Designing a nanobody against a DNA repair methyltransferase

The target is methylated-DNA--protein-cysteine methyltransferase from Halodesulfurarchaeum formicicum, possibly a single domain of it. The site spans helices and loops, mixing many acidic side chains with aromatic and aliphatic ones.

Target sequence: MPGAGIYARKVASLDRFVQIGVANRRVISLSVPETPDPSAKADHEILDWIEGYLDGEYTDVTEIDVGLTVPTDQRAVLERVREIPYGEQFPLDRLVAHTPGLDPAEEADLETARTALAENPVPILIPDHRVTDSDGNAPPAIRRTLRRIEGLD

Starting nanobody: QVQLQESGGGLVQAGGSLRLSCAASERKFSLYPVGWFRQAPGREREFLAQISAFNDRTYYAESVKDRTTISRDNAKNTVYLEMNNLNADDTGIYFCAATPRGRATRPEEYDYWGQGTQVTVSS

Computed backbone of the complex, before any changes:
């Protein structure tokens, strides 16, 4: 497995690059830029997996470890998002209801969840596109494509 | 398509060990979780163990977990099953299988299967 660094590959189904930051065998960042970081390398098995996922081949994002350095309550939200199965979706209040330590009756906790999704450092692998009532952290066209691949719209 | 080939079966003495290999030529094999199953005569295929594609997480059937190890060598595109302290109940055909679905313990959750390798435990 290739080591730490930035990797990027153009993905036809997105008409964008998928760019990942990898450290300690974990994905710590993911973005979908039009132009990749100039230092990015092309080959990584995780990018091979992501292409397969985008083609409908692989369905379980928990095969790929992620590394999060976000506040503890945001981490709890993002970890719950990874448990939403492929092809399923949760409204925001249900996501919060299933997140330990948060209460959907508390507006501050709903806002914590909105912030976690908006600042999600690893879209796709933390599948914020499976949460309704939130835009997540990907361009709208990319979110629509991800939802279409999974049969959510 | 992924074509799987088991090897390492044969006659083993009771109390002994087996080490089976599951190999594929397709490089995308490294992207699949791989499971091992066995089938004794007249019985259904029984889940033994699974290894994940990337994070080396392993899952074992409770009946064998104390004497079984599944491992993966992506440089050789091969998954291994080791089982110790064999007895007659371990006789059967051993299969490896690959799945795109993550953790899976039922045969119908696996898309690609090897032909199987016979293991016979003698007393």
């Amino acid at each position: 497995m290739p080591g730490a660094g930035i990797y990027a590959r153009k993905v036809a189904s997105l008409d964008r690059f998928v760019q990942i930051g990898v450290a300690n065998r974990r994905v710590i960042s993911l973005s979908v830029p039009e132009t990749p970081d100039p230092s990015a390398k092309a080959d990584h098995e995780i990018l091979d997996w992501i292409e397969g996922y985008l083609d409908g081949e692989y369905t379980d994002v928990t095969e790929i470890d992620v590394g999060l350095t976000v506040p503890t309550d945001q981490r709890a939200v993002l970890e719950r998002v990874r448990e939403i199965p492929y092809g399923e979706q949760f409204p925001l209040d249900r996501l919060v209801a299933h997140t330990p330590g948060l209460d959907p009756a508390e507006e501050a906790d709903l806002e914590t969840a909105r912030t976690a999704l908006a600042e999600n450092p690893v879209p796709i692998l933390i599948p914020d596109h499976r949460v309704t009532d939130s835009d997540g952290n990907a361009p709208p066209a990319i979110r629509r494509t991800l939802r279409r691949i999974e049969g959510l719209d | 398509q992924v074509q799987l080939q088991e090897s390492g079966g044969g006659l083993v003495q009771a109390g002994g060990s087996l080490r089976l290999s599951c190999a594929a030529s397709e490089r995308k094999f490294s992207l699949y979780p791989v499971g091992w199953f066995r089938q004794a005569p007249g019985r259904e295929r029984e889940f033994l163990a699974q290894i994940s594609a990337f994070n080396d997480r392993t899952y074992y059937a409770e009946s064998v977990k104390d004497r079984t190890t599944i491992s993966r060598d992506n440089a050789k595109n091969t998954v291994y099953l080791e089982m110790n302290n064999l007895n007659a109940d371990d006789t059967g055909i051993y299969f490896c299988a690959a799945t795109p679905r993550g953790r899976a313990t039922r045969p119908e959750e696996y898309d690609y299967w090897g032909q199987g390798t016979q293991v016979t435990v003698s007393s």

All structures and binding effects here are computed, and none has been measured. Numbering is sequential along each chain, without an antibody scheme. Mutations are always in the binder, and their contact partners in the target. Each candidate is built on and compared with the incumbent, the best design so far.

1. What do S52K and N55K do in CDR2? S52 grazes target E63, while N55 hydrogen-bonds to D65 and the backbone of T62 and E63. Result: the candidate is a much poorer predicted binder, with no reliable placement on the target. Lysine may be unable to replace asparagine's short-range hydrogen bonds, despite its complementary charge.

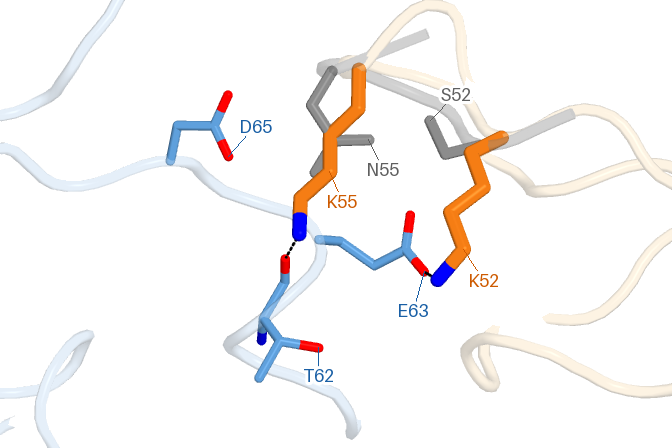
S52K and N55K near target T62, E63 and D65, with old side chains gray, new ones orange and target residues blue. These views use one predicted model apiece and draw its polar contacts as dashes; the text follows the consensus of the predictions, so the two can differ.

2. How about S52D with G102R? S52 lightly touches target E63, and G102 in CDR3 brushes D60 and E63. Result: this pair comes out far behind in the prediction, and its pose is uncertain. Aspartate may be repelled by E63, or arginine may lack room.

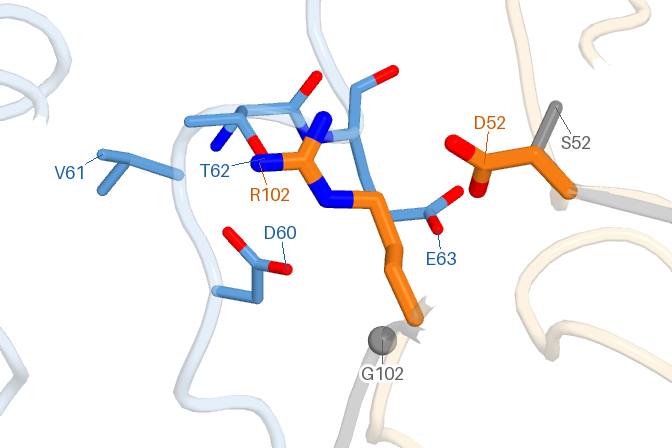
S52D and G102R overlaid on the incumbent's pose, with target D60 through E63.

3. What follows from L31P and R101K? L31 in CDR1 rests against target D48 and Y58, while R101 skims T59 and D60. Result: binding is predicted to be much weaker. P31 keeps only Y58, K101 just reaches T59, and binder D56 loses its salt bridge to target R25. Proline probably covers less surface and may distort the loop.

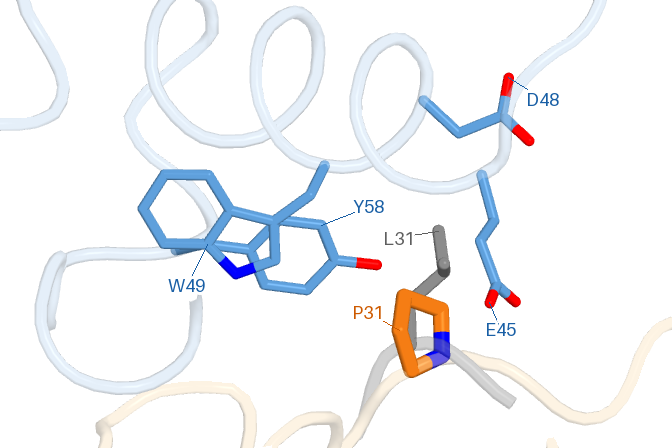
L31P with target E45, D48, W49 and Y58.

4. How do A53H and F54Y fare? The A53 backbone hydrogen-bonds to target E63. F54 nestles among M1, E45, I46, W49, E63 and I64, with a backbone hydrogen bond to R25. Result: the prediction puts them far behind, without a dependable pose. This partly hydrophobic pocket may not accept an added hydroxyl, or histidine may crowd its edge.

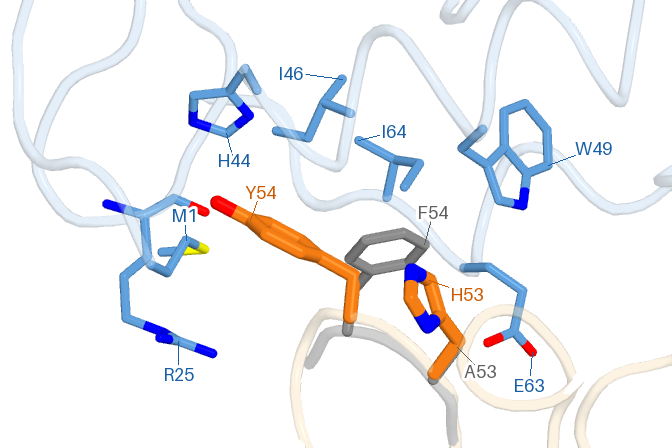
A53H and F54Y with target M1, R25, I46, W49, E63 and I64.

5. What happens with L31Y and P100Y? Both original residues lean on target Y58, and L31 also meets D48. Result: the candidate is predicted to bind far more weakly. No trustworthy pose emerges, though two added rings could plausibly overcrowd Y58.

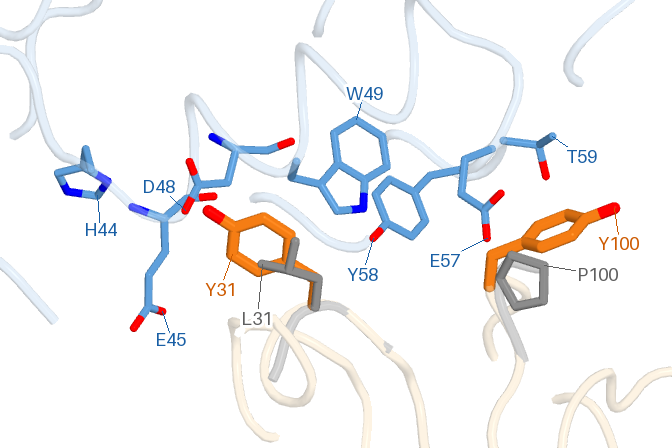
L31Y and P100Y overlaid on the incumbent's pose, near target D48, W49, E57 and Y58.

6. What if S52R and R57T move an arginine along CDR2? S52 grazes target E63, and R57 forms a salt bridge with D65. Result: the candidate comes out about level in the prediction, and the incumbent stays. R52 makes salt bridges to D60 and E63 and a hydrogen bond to T62. T57 has no stable partner, and binder N55 loses its bond to the E63 backbone, so gains and losses may cancel.

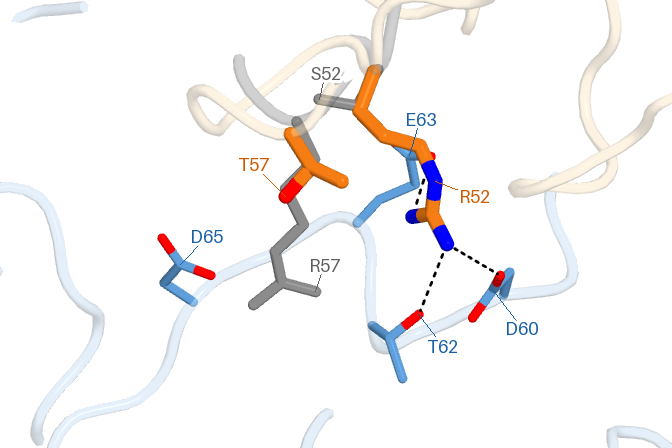
S52R and R57T with target D60, T62, E63 and D65.

7. Where do Y32W and R103Q lead? Y32 hydrogen-bonds to target E57 and lies against Y58, while R103 just reaches D60. Result: this is a far poorer predicted binder, with an unsettled pose. Tryptophan may be too bulky beside Y58, and losing a positive charge may reduce attraction to the acidic site.

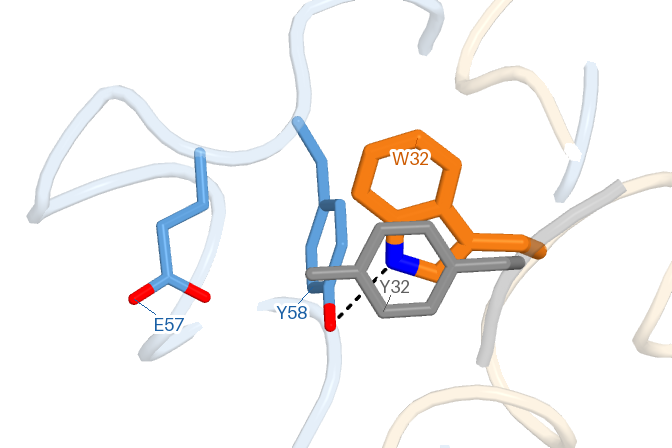
Y32W with target E57 and Y58.

8. What is the effect of R57L and G102A? R57 pairs with target D65, and G102 brushes D60 and E63. Result: predicted binding is much weaker. A102 keeps those faint contacts, but L57 finds no lasting partner. Binder F54 loses target I46, and N55 its bond to the E63 backbone. An uncompensated salt bridge loss may be responsible, or CDR3 may need glycine's flexibility.

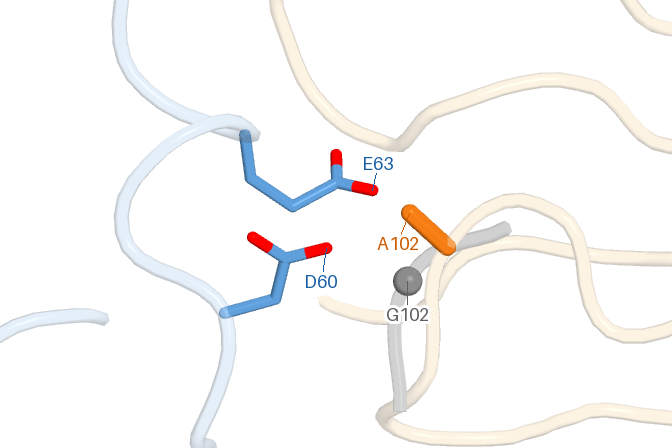
G102A with target D60 and E63.

9. How do Y32L and P100N compare with the incumbent? Both original residues lie against target Y58, and Y32 also hydrogen-bonds to E57. Result: the candidate is a better predicted binder and becomes the incumbent. L32 gives up the hydrogen bond but keeps Y58, while N100 meets E57 and Y58. Binder K28 now also reaches Y58, and L31 gains E45. A smaller side chain at 32 and a freer backbone at 100 may let the loops settle closer, though their contributions cannot be separated.

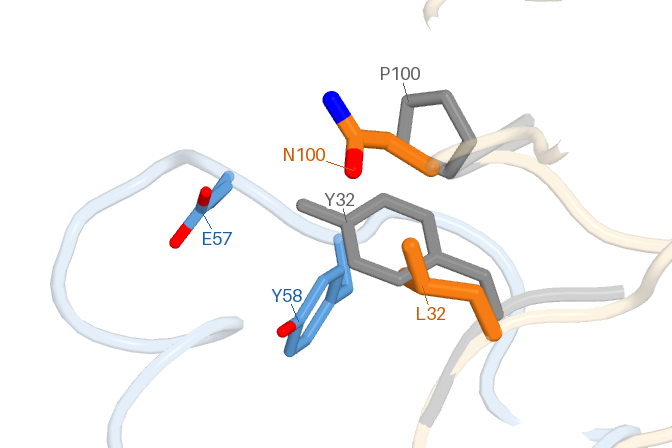
Y32L and P100N with target E57 and Y58.

10. What about P33G with the reversion N100P? P33 sits against target E63, and N100 against E57 and Y58. Result: the pair comes out behind in the prediction. G33 makes no stable contact, and P100 retains only Y58. Binder K28 and L32 both lose Y58, suggesting that glycine loosens CDR1 or that the restored proline shifts the neighboring packing.

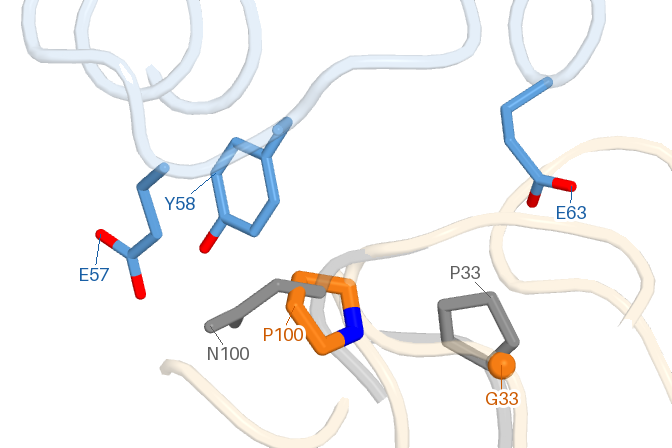
P33G and N100P with target E57, Y58 and E63.

11. What do L31I and N55Y bring? L31 touches target E45, D48 and Y58, while N55 hydrogen-bonds to D65 and the E63 backbone. Result: the candidate is predicted to bind more tightly, and both mutations join the incumbent. I31 adds W49 to leucine's contacts. Y55 spreads over M1, R25, I64 and D65, hydrogen-bonding to the backbone of R25 and D65. Binder R27 gains a salt bridge to target D43, while D56 loses its bridge to R25. Broader packing at either mutated position probably outweighs the lost bonds.

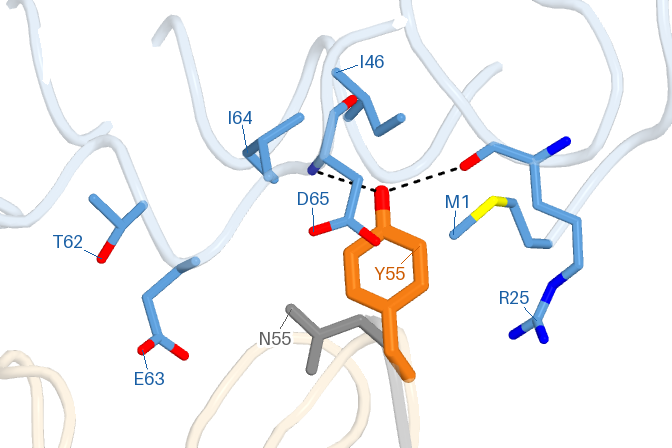
N55Y with target M1, R25, E63, I64 and D65.

12. How does the design respond to Y55W and R103K? Y55 covers target M1, R25, I64 and D65 and bonds to the target backbone, while R103 grazes E63. Result: it falls far behind in the prediction and cannot be placed reliably. Tryptophan is larger and lacks tyrosine's hydroxyl, which seems likelier to matter than the conservative change at 103.

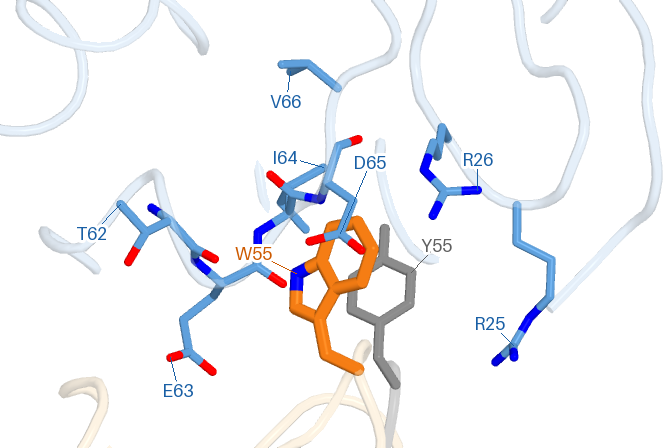
Y55W overlaid on the incumbent's pose, near target R25, I64 and D65.

13. What comes of F54R and G102H? F54 sits among target M1, E45, I46, W49 and I64, and G102 skims D60 and E63. Result: the candidate is a much poorer predicted binder, with no convincing pose. Burying a charge among mostly nonpolar groups is probably costly, although H102 may contribute too.

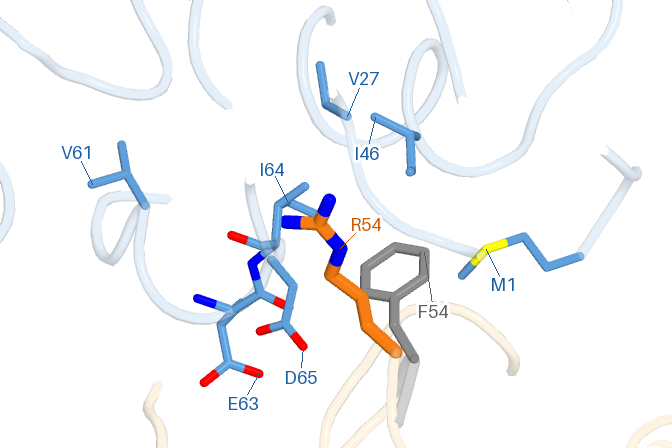
F54R overlaid on the incumbent's pose, near target M1, I46, E63 and I64.

14. And if R57K accompanies G102H? R57 bridges to target D65, while G102 lightly touches D60 and E63. Result: this candidate is predicted to bind much more weakly. K57 preserves the salt bridge, and H102 brushes only E63. Binder N100 gains a hydrogen bond to the E57 backbone, but K28 loses Y58 and F54 its backbone bond to R25. Every replacement of G102 has fared badly, suggesting a need for glycine, though none was tested alone.

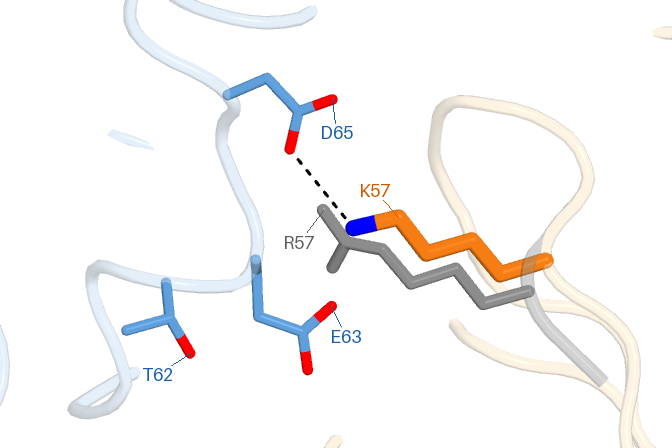
R57K with target T62, E63 and D65.

15. What changes with R27N and N100M? R27 forms salt bridges with target D43 and D48, close to the like-charged R9, and N100 rests on Y58. Result: the prediction places this pair far behind. M100 still meets Y58, but N27 has no steady partner and binder K28 slips off Y58. The missing salt bridges probably cost more than relief from R9 repays.

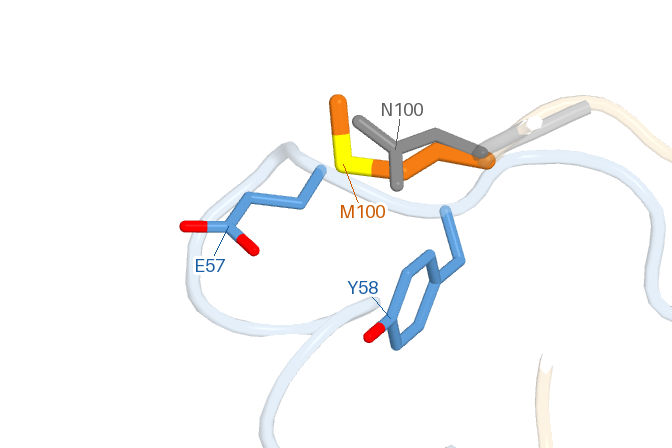
N100M with target E57 and Y58.

16. How do S30T and I31Y perform? S30 hydrogen-bonds to target E45, and I31 fits against E45, D48, W49 and Y58. Result: much weaker binding is predicted. Y31 adds a hydrogen bond to D48 but loses W49, T30 disengages, and both salt bridges of binder R27 disappear. The extra bulk may push CDR1 out of position.

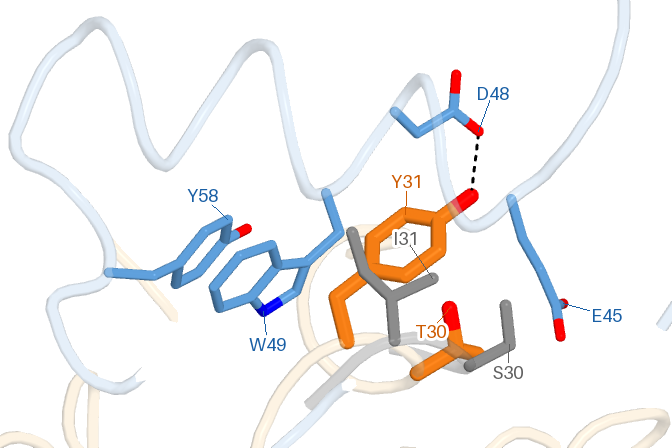
S30T and I31Y with target E45, D48, W49 and Y58.

17. What do R27Y and K28N do in CDR1? R27 pairs with target D43 and D48, while K28 pairs with E57 and lies along Y58. Result: the candidate is a far poorer predicted binder. Y27 holds no stable contact, and N28 hydrogen-bonds to E45. That bond and a regained one from binder A53 to target E63 apparently cannot replace the salt bridges.

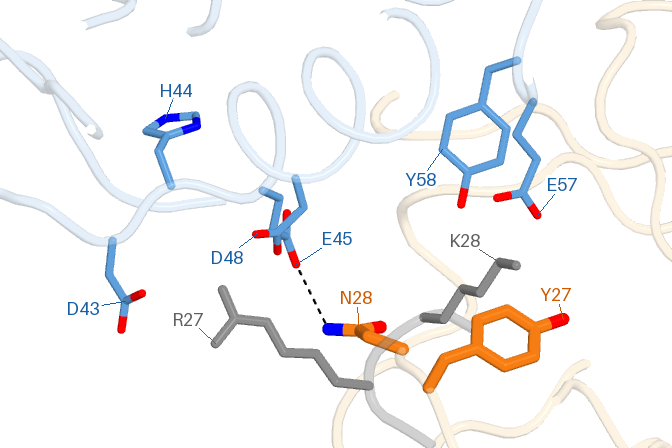
R27Y and K28N with target D43, E45, D48, E57 and Y58.

The best design overall is candidate 11, carrying L31I, Y32L, N55Y and P100N. It comes out far ahead of the starting nanobody in the prediction, with a confidently modelled interface.

Final nanobody: QVQLQESGGGLVQAGGSLRLSCAASERKFSILPVGWFRQAPGREREFLAQISAFYDRTYYAESVKDRTTISRDNAKNTVYLEMNNLNADDTGIYFCAATNRGRATRPEEYDYWGQGTQVTVSS

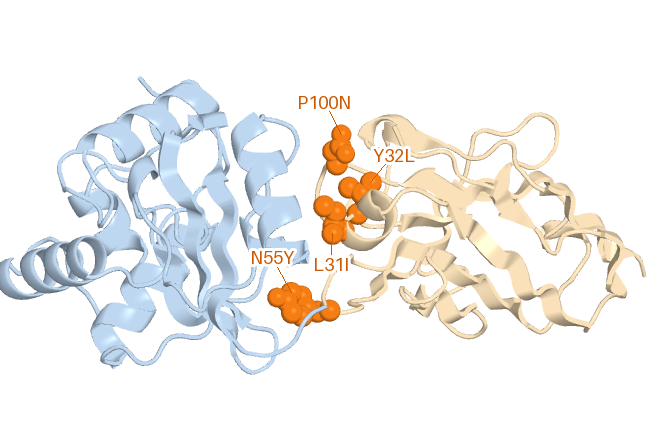
The final complex, with the target pale blue, the binder pale orange and side chains that differ from the start as orange spheres.

The predictions favor a binder that packs closely into two patches and flanks them with positive charges. Because mutations came in pairs, the preferences at single positions remain inferences. Around target Y58 and W49, the favored arrangement has medium-sized aliphatic residues at 31 and 32, supported by N100. In the patch around M1, I46 and I64, it has phenylalanine at 54, beside a tyrosine at 55 that both packs and hydrogen-bonds to the target backbone.

At the edges, binder R27, K28 and R57 pair with target carboxylates, and the small S30 hydrogen-bonds to E45. The predictions disfavor candidates with aromatic rings at 31, tryptophan at 32 or 55, a hydroxyl or charge at 54, a replacement for G102, or salt bridges removed without compensation. Even on this acidic site, added positive charge alone does not appear to be enough without a good fit.